Scientist: How does a nanobody grip a site where positively charged arginines sit beside exposed hydrophobic side chains? The target is a 4Fe-4S Mo/W bis-MGD-type domain-containing protein from Bacillota.

Its sequence is: MTCIVCPNGCRLTVTGTGENIQVEGALCKKGIDFAVNELTRPMRSLTSTVRTVFPDMPRLPVKTRGEIPKGNMLDAMKIIRRALVTERLKTGDVVIKDVFGTDIVATATM

The starting nanobody is: QVQLVESGGGLVQPGRSLRLSCAASGYDISDDYMAWYRQAPGKQRELVASIDYLLKTLYADSVKGRFTISRDNGKNTVYLQMNSLKPEDTAVYYCNVIGTDYWGQGTQVTVSS

Colleague: All the structures and binding effects here are inferred by computation rather than measured. Numbering runs sequentially along each chain, without an antibody scheme. Initially, binder D32 forms a salt bridge with target R51, binder Y33 and I98 rest against target R51 and L84, and the binder's framework covers target V53 and P55.

Scientist: Would you expect Y33R+S50T to loosen this binder's hold?

Colleague: Yes, the predicted hold is far looser. In CDR1, binder Y33 lies against target R51, R82 and L84 and hydrogen-bonds to the R82 backbone, while S50 in CDR2 only grazes target L84. The mutant has no reliable placement. Putting a positive charge among arginines is a plausible cause, but the two edits cannot be judged separately.

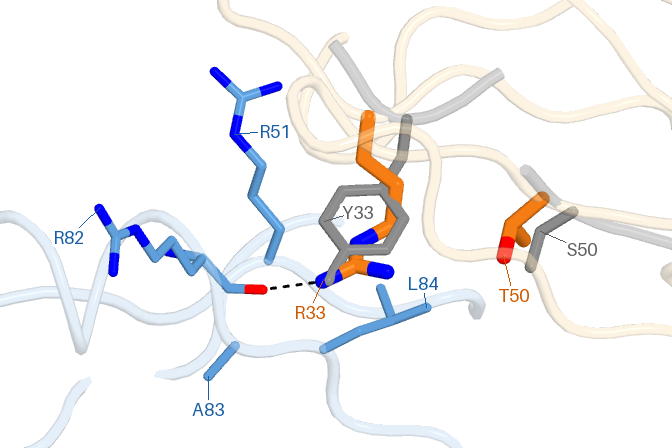
Y33R+S50T is shown with old side chains in gray, new ones in orange, and target R51, R82, A83 and L84 in blue. The close-ups each come from a single predicted structure, whose polar contacts are dashed; the discussion ignores those that don't recur across predictions.

Scientist: Should the G99R mutant bind worse than the starting design?

Colleague: Yes, it is predicted to bind far worse. G99, in the binder's CDR3, lightly touches target R51, T52, P58 and R59. With arginine there, no convincing complex emerges, perhaps because of bulk, charge repulsion or both.

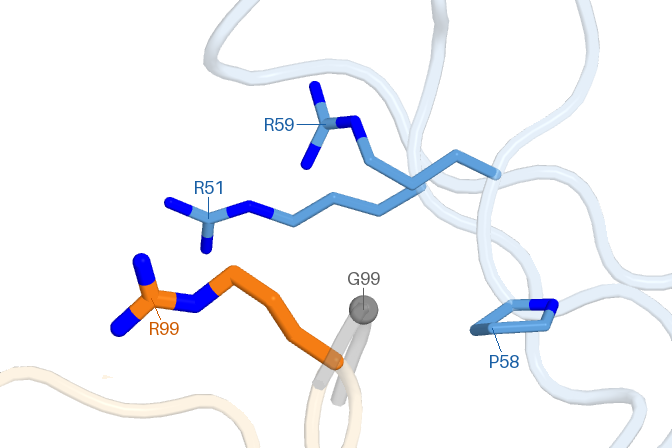
G99R is shown with target R51, P58 and R59.

Scientist: How would binding shift if the binder took on S50Y?

Colleague: It is predicted to strengthen. Where serine scarcely reaches target L84, tyrosine lies against target V53, L84 and T86. The ring probably fills space over this largely nonpolar patch, outweighing the loss of packing between binder Y37 and target V53. This mutant becomes the best design so far, and further edits build on it.

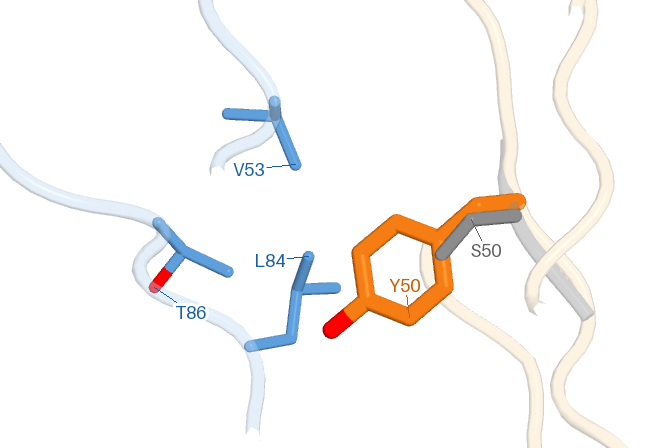
S50Y is shown with target V53, L84 and T86.

Scientist: Would G99E loosen the hold?

Colleague: Yes, the computed hold weakens greatly. The backbone of binder G99 now hydrogen-bonds to target R59, whereas the glutamate mutant has no dependable binding geometry. Since both charges fare badly, limited room or a need for glycine's flexibility looks the likelier explanation.

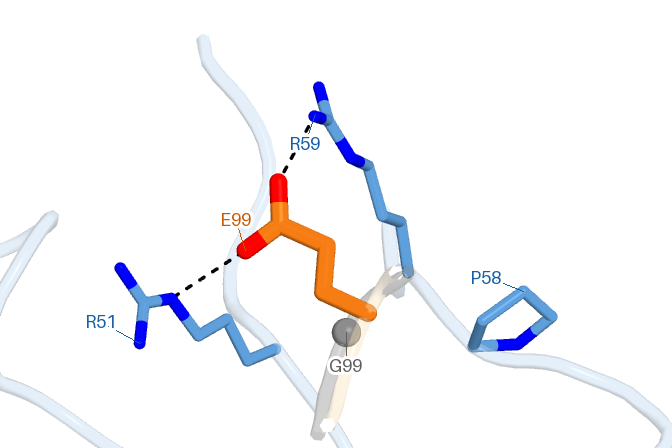
G99E is shown with target R51, P58 and R59.

Scientist: Should I98L bind worse than the best design so far?

Colleague: Yes, weaker binding is expected. In CDR3, isoleucine sits against target R51 and V53. Leucine keeps V53, trades packing against R51 for a hydrogen bond from its own backbone, and reaches target L84. Binder D31 also gains a salt bridge to target R82. These contacts don't explain the decline.

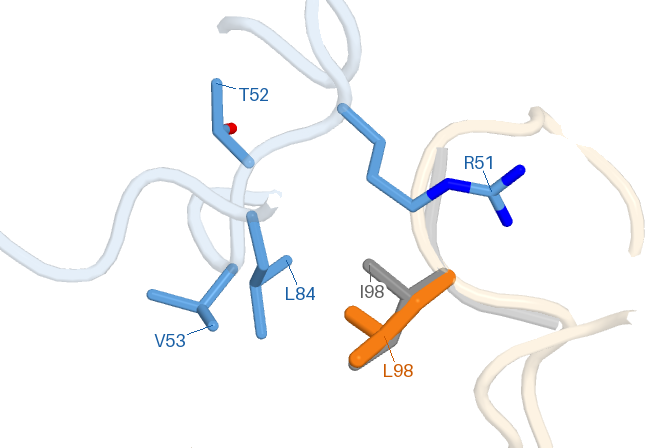
I98L is shown with target R51, T52, V53 and L84.

Scientist: What would D31E do to binding?

Colleague: Predicted binding stays about the same. The CDR1 aspartate only skims target R51, R81 and R82, and glutamate skims R51 alone. The charge is conserved and neither makes a firm contact, which may be why little changes. Binder D31 stays.

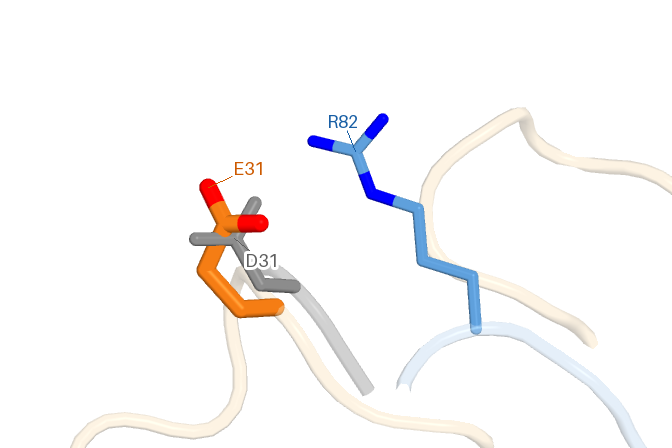
D31E is shown with target R82.

Scientist: Would you expect D32N+Y33H to loosen the hold?

Colleague: Yes, the modelled hold is much weaker. At binder position 32, the salt bridge to target R51 becomes a hydrogen bond. Binder H33 keeps tyrosine's contacts with target L84 and the R82 backbone but no longer lies against R51. Although binder I98 gains packing against target L84, both edits reduce engagement with R51, and either could be responsible.

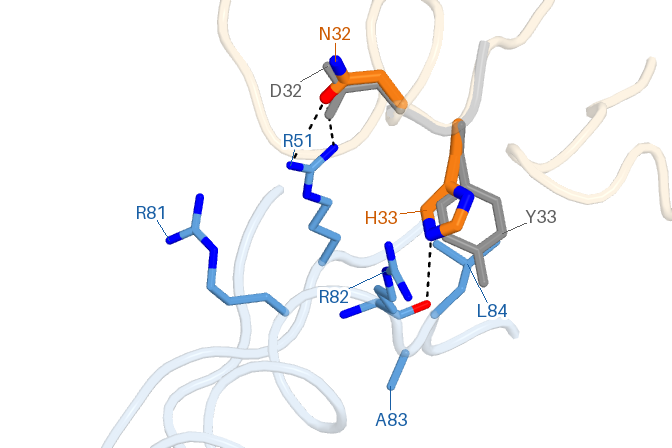
D32N+Y33H is shown with target R51, R81, R82, A83 and L84.

Scientist: In deciding what to keep, should we expect Y53F+L58N to bind worse?

Colleague: No, it is predicted to bind better, so both CDR2 edits are kept. Binder F53 rests against target R82 as tyrosine does, suggesting that the hydroxyl is dispensable. At binder position 58, neither leucine nor asparagine has a lasting target contact in this background. The backbone of binder D31 gains a hydrogen bond to target R81, which may help, but neither edit can be credited alone.

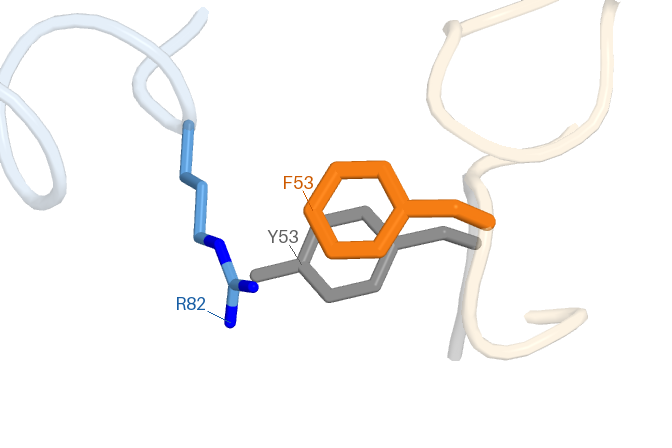
Y53F is shown with target R82.

Scientist: How would binding shift with D31E in this new background?

Colleague: Again, no real shift is predicted. Glutamate replaces aspartate's backbone hydrogen bond to target R81 with one to target R51, and forms a salt bridge with R81. Dehydrating and ordering a longer side chain might offset that attraction. Aspartate remains.

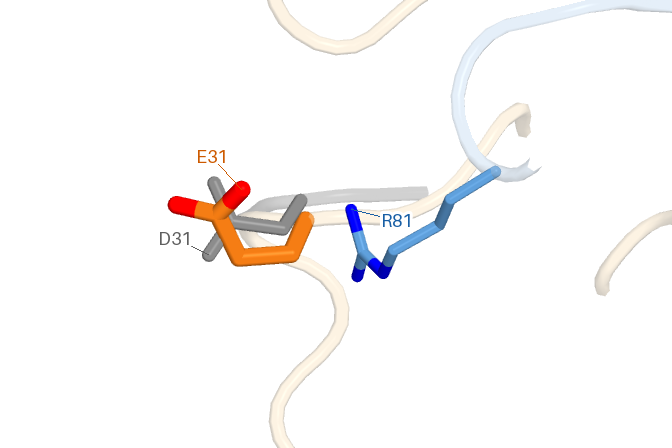
D31E is shown with target R81.

Scientist: Would T100D loosen the hold?

Colleague: Yes, it loosens in the prediction. Both side chains at this CDR3 position merely brush target P58. Binder Y33 loses its packing against target R51, while binder I98 gains a backbone hydrogen bond to R51 and contact with target V53. The added charge finds no partner, and these mixed changes offer no clear cause.

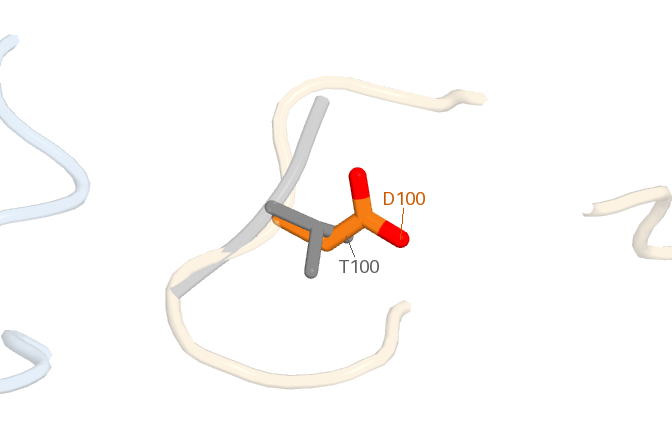
T100D is shown with no target residue near enough to draw.

Scientist: Should G99Y bind worse than the best design so far?

Colleague: Yes, far worse by prediction. Glycine's backbone hydrogen-bonds to target R59, but the tyrosine mutant cannot be placed with confidence. A large ring probably has no room where the loop approaches so closely.

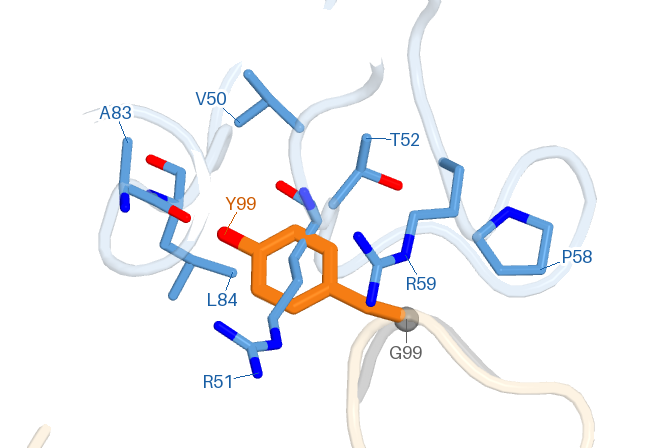
G99Y is overlaid on the earlier design's pose, with target V50, R51, T52, P58, R59, A83 and L84.

Scientist: How would binding respond to G99M?

Colleague: It is expected to weaken sharply. The arrangement that bonds glycine's backbone to target R59 gives way to an uncertain one. Methionine is neutral and pliable, so avoiding charge and rigidity seems insufficient here.

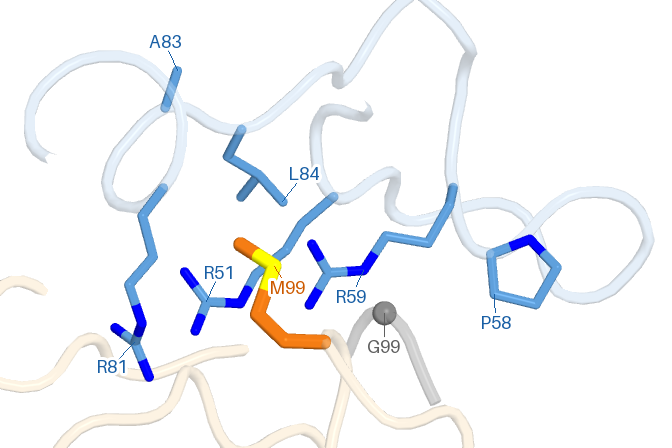
G99M is overlaid on the earlier design's pose, with target R51, P58, R59, R81, A83 and L84.

Scientist: Would you expect I98W to loosen the hold?

Colleague: Yes, the predicted loss is large. Isoleucine nestles against target R51, while tryptophan yields no trustworthy complex. Since leucine also does worse, this position may be sensitive to shape as well as size.

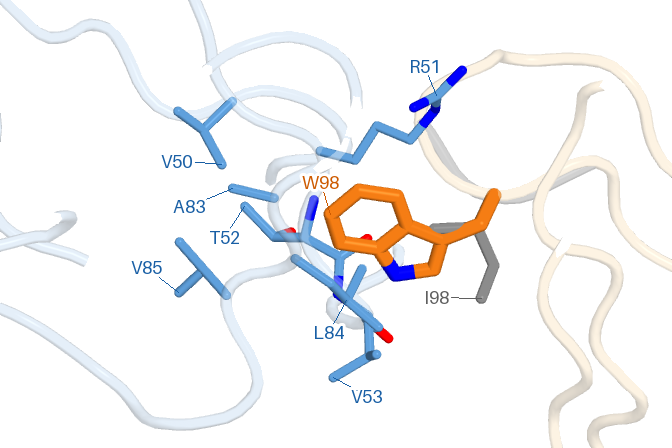
I98W is overlaid on the earlier design's pose, with target V50, R51, T52, V53, A83, L84 and V85.

Scientist: Should the T100L mutant bind worse?

Colleague: Yes, its computed binding is weaker. Threonine grazes target P58, and leucine grazes target P58 and R59. Binder Y37 and I98 gain packing against target V53, but binder D31 loses its backbone hydrogen bond to target R81. With aspartate also unfavorable, threonine may help indirectly by shaping CDR3.

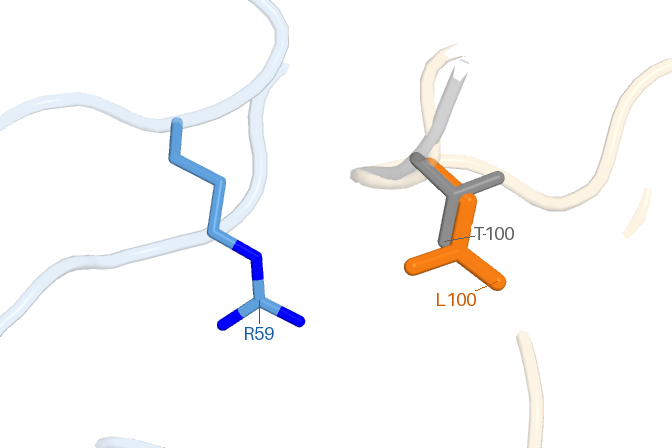
T100L is shown with target R59.

Scientist: How would binding shift if the binder took on L54D?

Colleague: Stronger binding is predicted, and the edit is kept. This CDR2 leucine has no persistent target contact, whereas aspartate forms a salt bridge with R82 in a target helix. The gain probably comes from pairing the charge of an arginine that binder F53 already lies against.

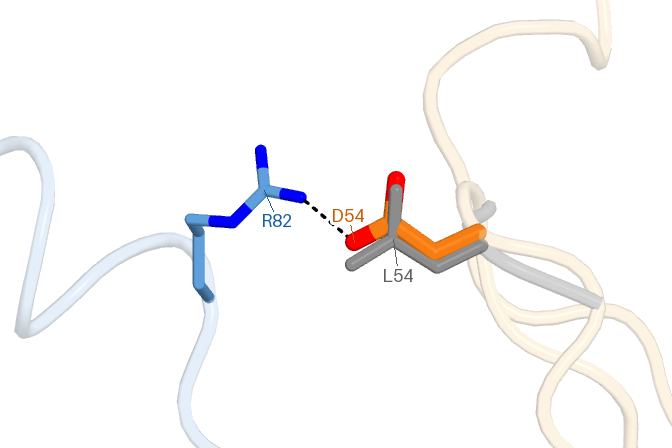
L54D is shown with target R82.

Scientist: Would G99V loosen the hold?

Colleague: Yes, the modelled hold is far weaker. Glycine here lightly touches target R51, T52, P58 and R59, and valine leaves no credible bound arrangement. Even this modest side chain may crowd the target or restrict the loop's backbone.

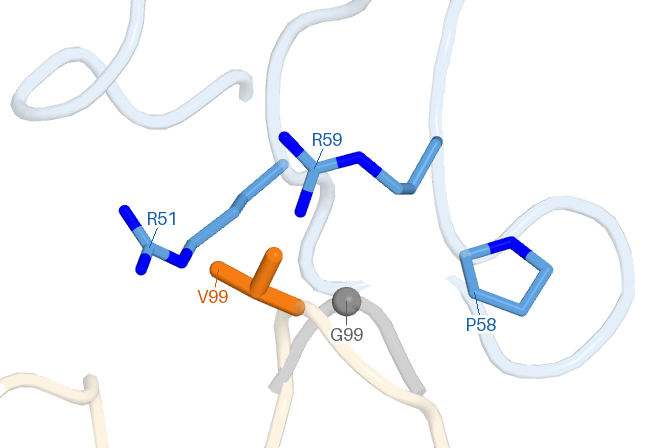
G99V is overlaid on the earlier design's pose, with target R51, P58 and R59.

Scientist: Which design comes out best overall?

Colleague: The one carrying S50Y+Y53F+L54D+L58N. It is predicted to bind far better than the start, and its interface is modelled with confidence.

Its sequence is: QVQLVESGGGLVQPGRSLRLSCAASGYDISDDYMAWYRQAPGKQRELVAYIDFDLKTNYADSVKGRFTISRDNGKNTVYLQMNSLKPEDTAVYYCNVIGTDYWGQGTQVTVSS

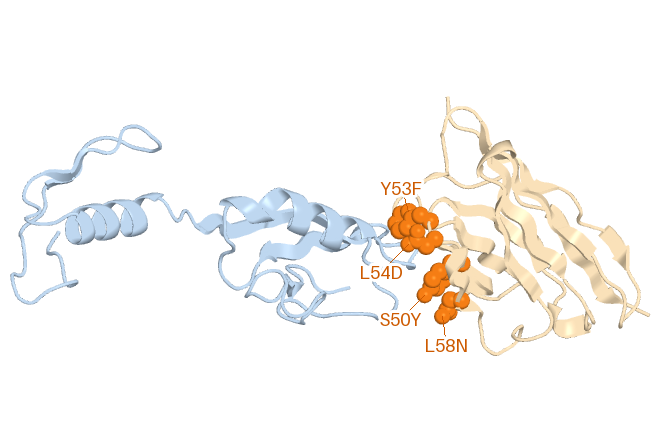
The whole final complex is shown with the target in pale blue, the binder in pale orange, and side chains that differ from the start as orange spheres.

Scientist: So what does this target want from a binder?

Colleague: The predictions favor meeting its arginines with both carboxylates and aromatic rings. Binder D32 pairs with target R51 and R81, and binder D54 with target R82, while binder Y33 and F53 lie against target R51 and R82. Binder position 31 contributes through its backbone and accepts either acid.

They also favor covering the nonpolar surface. Binder Y50 rests on target L84 and T86. In the framework, binder L47 covers target V53, and binder Y37 and W103 meet target P55, with Y37 also bonding to the V53 backbone, though no mutant tests those three.

In CDR3, the predictions favor isoleucine at 98, glycine at 99 and threonine at 100. They argue against any of the side chains tried at 99, a bulky ring at 98, and the paired edits that remove Y33. Even on this positive surface, an added acid appears useful only where it reaches a partner.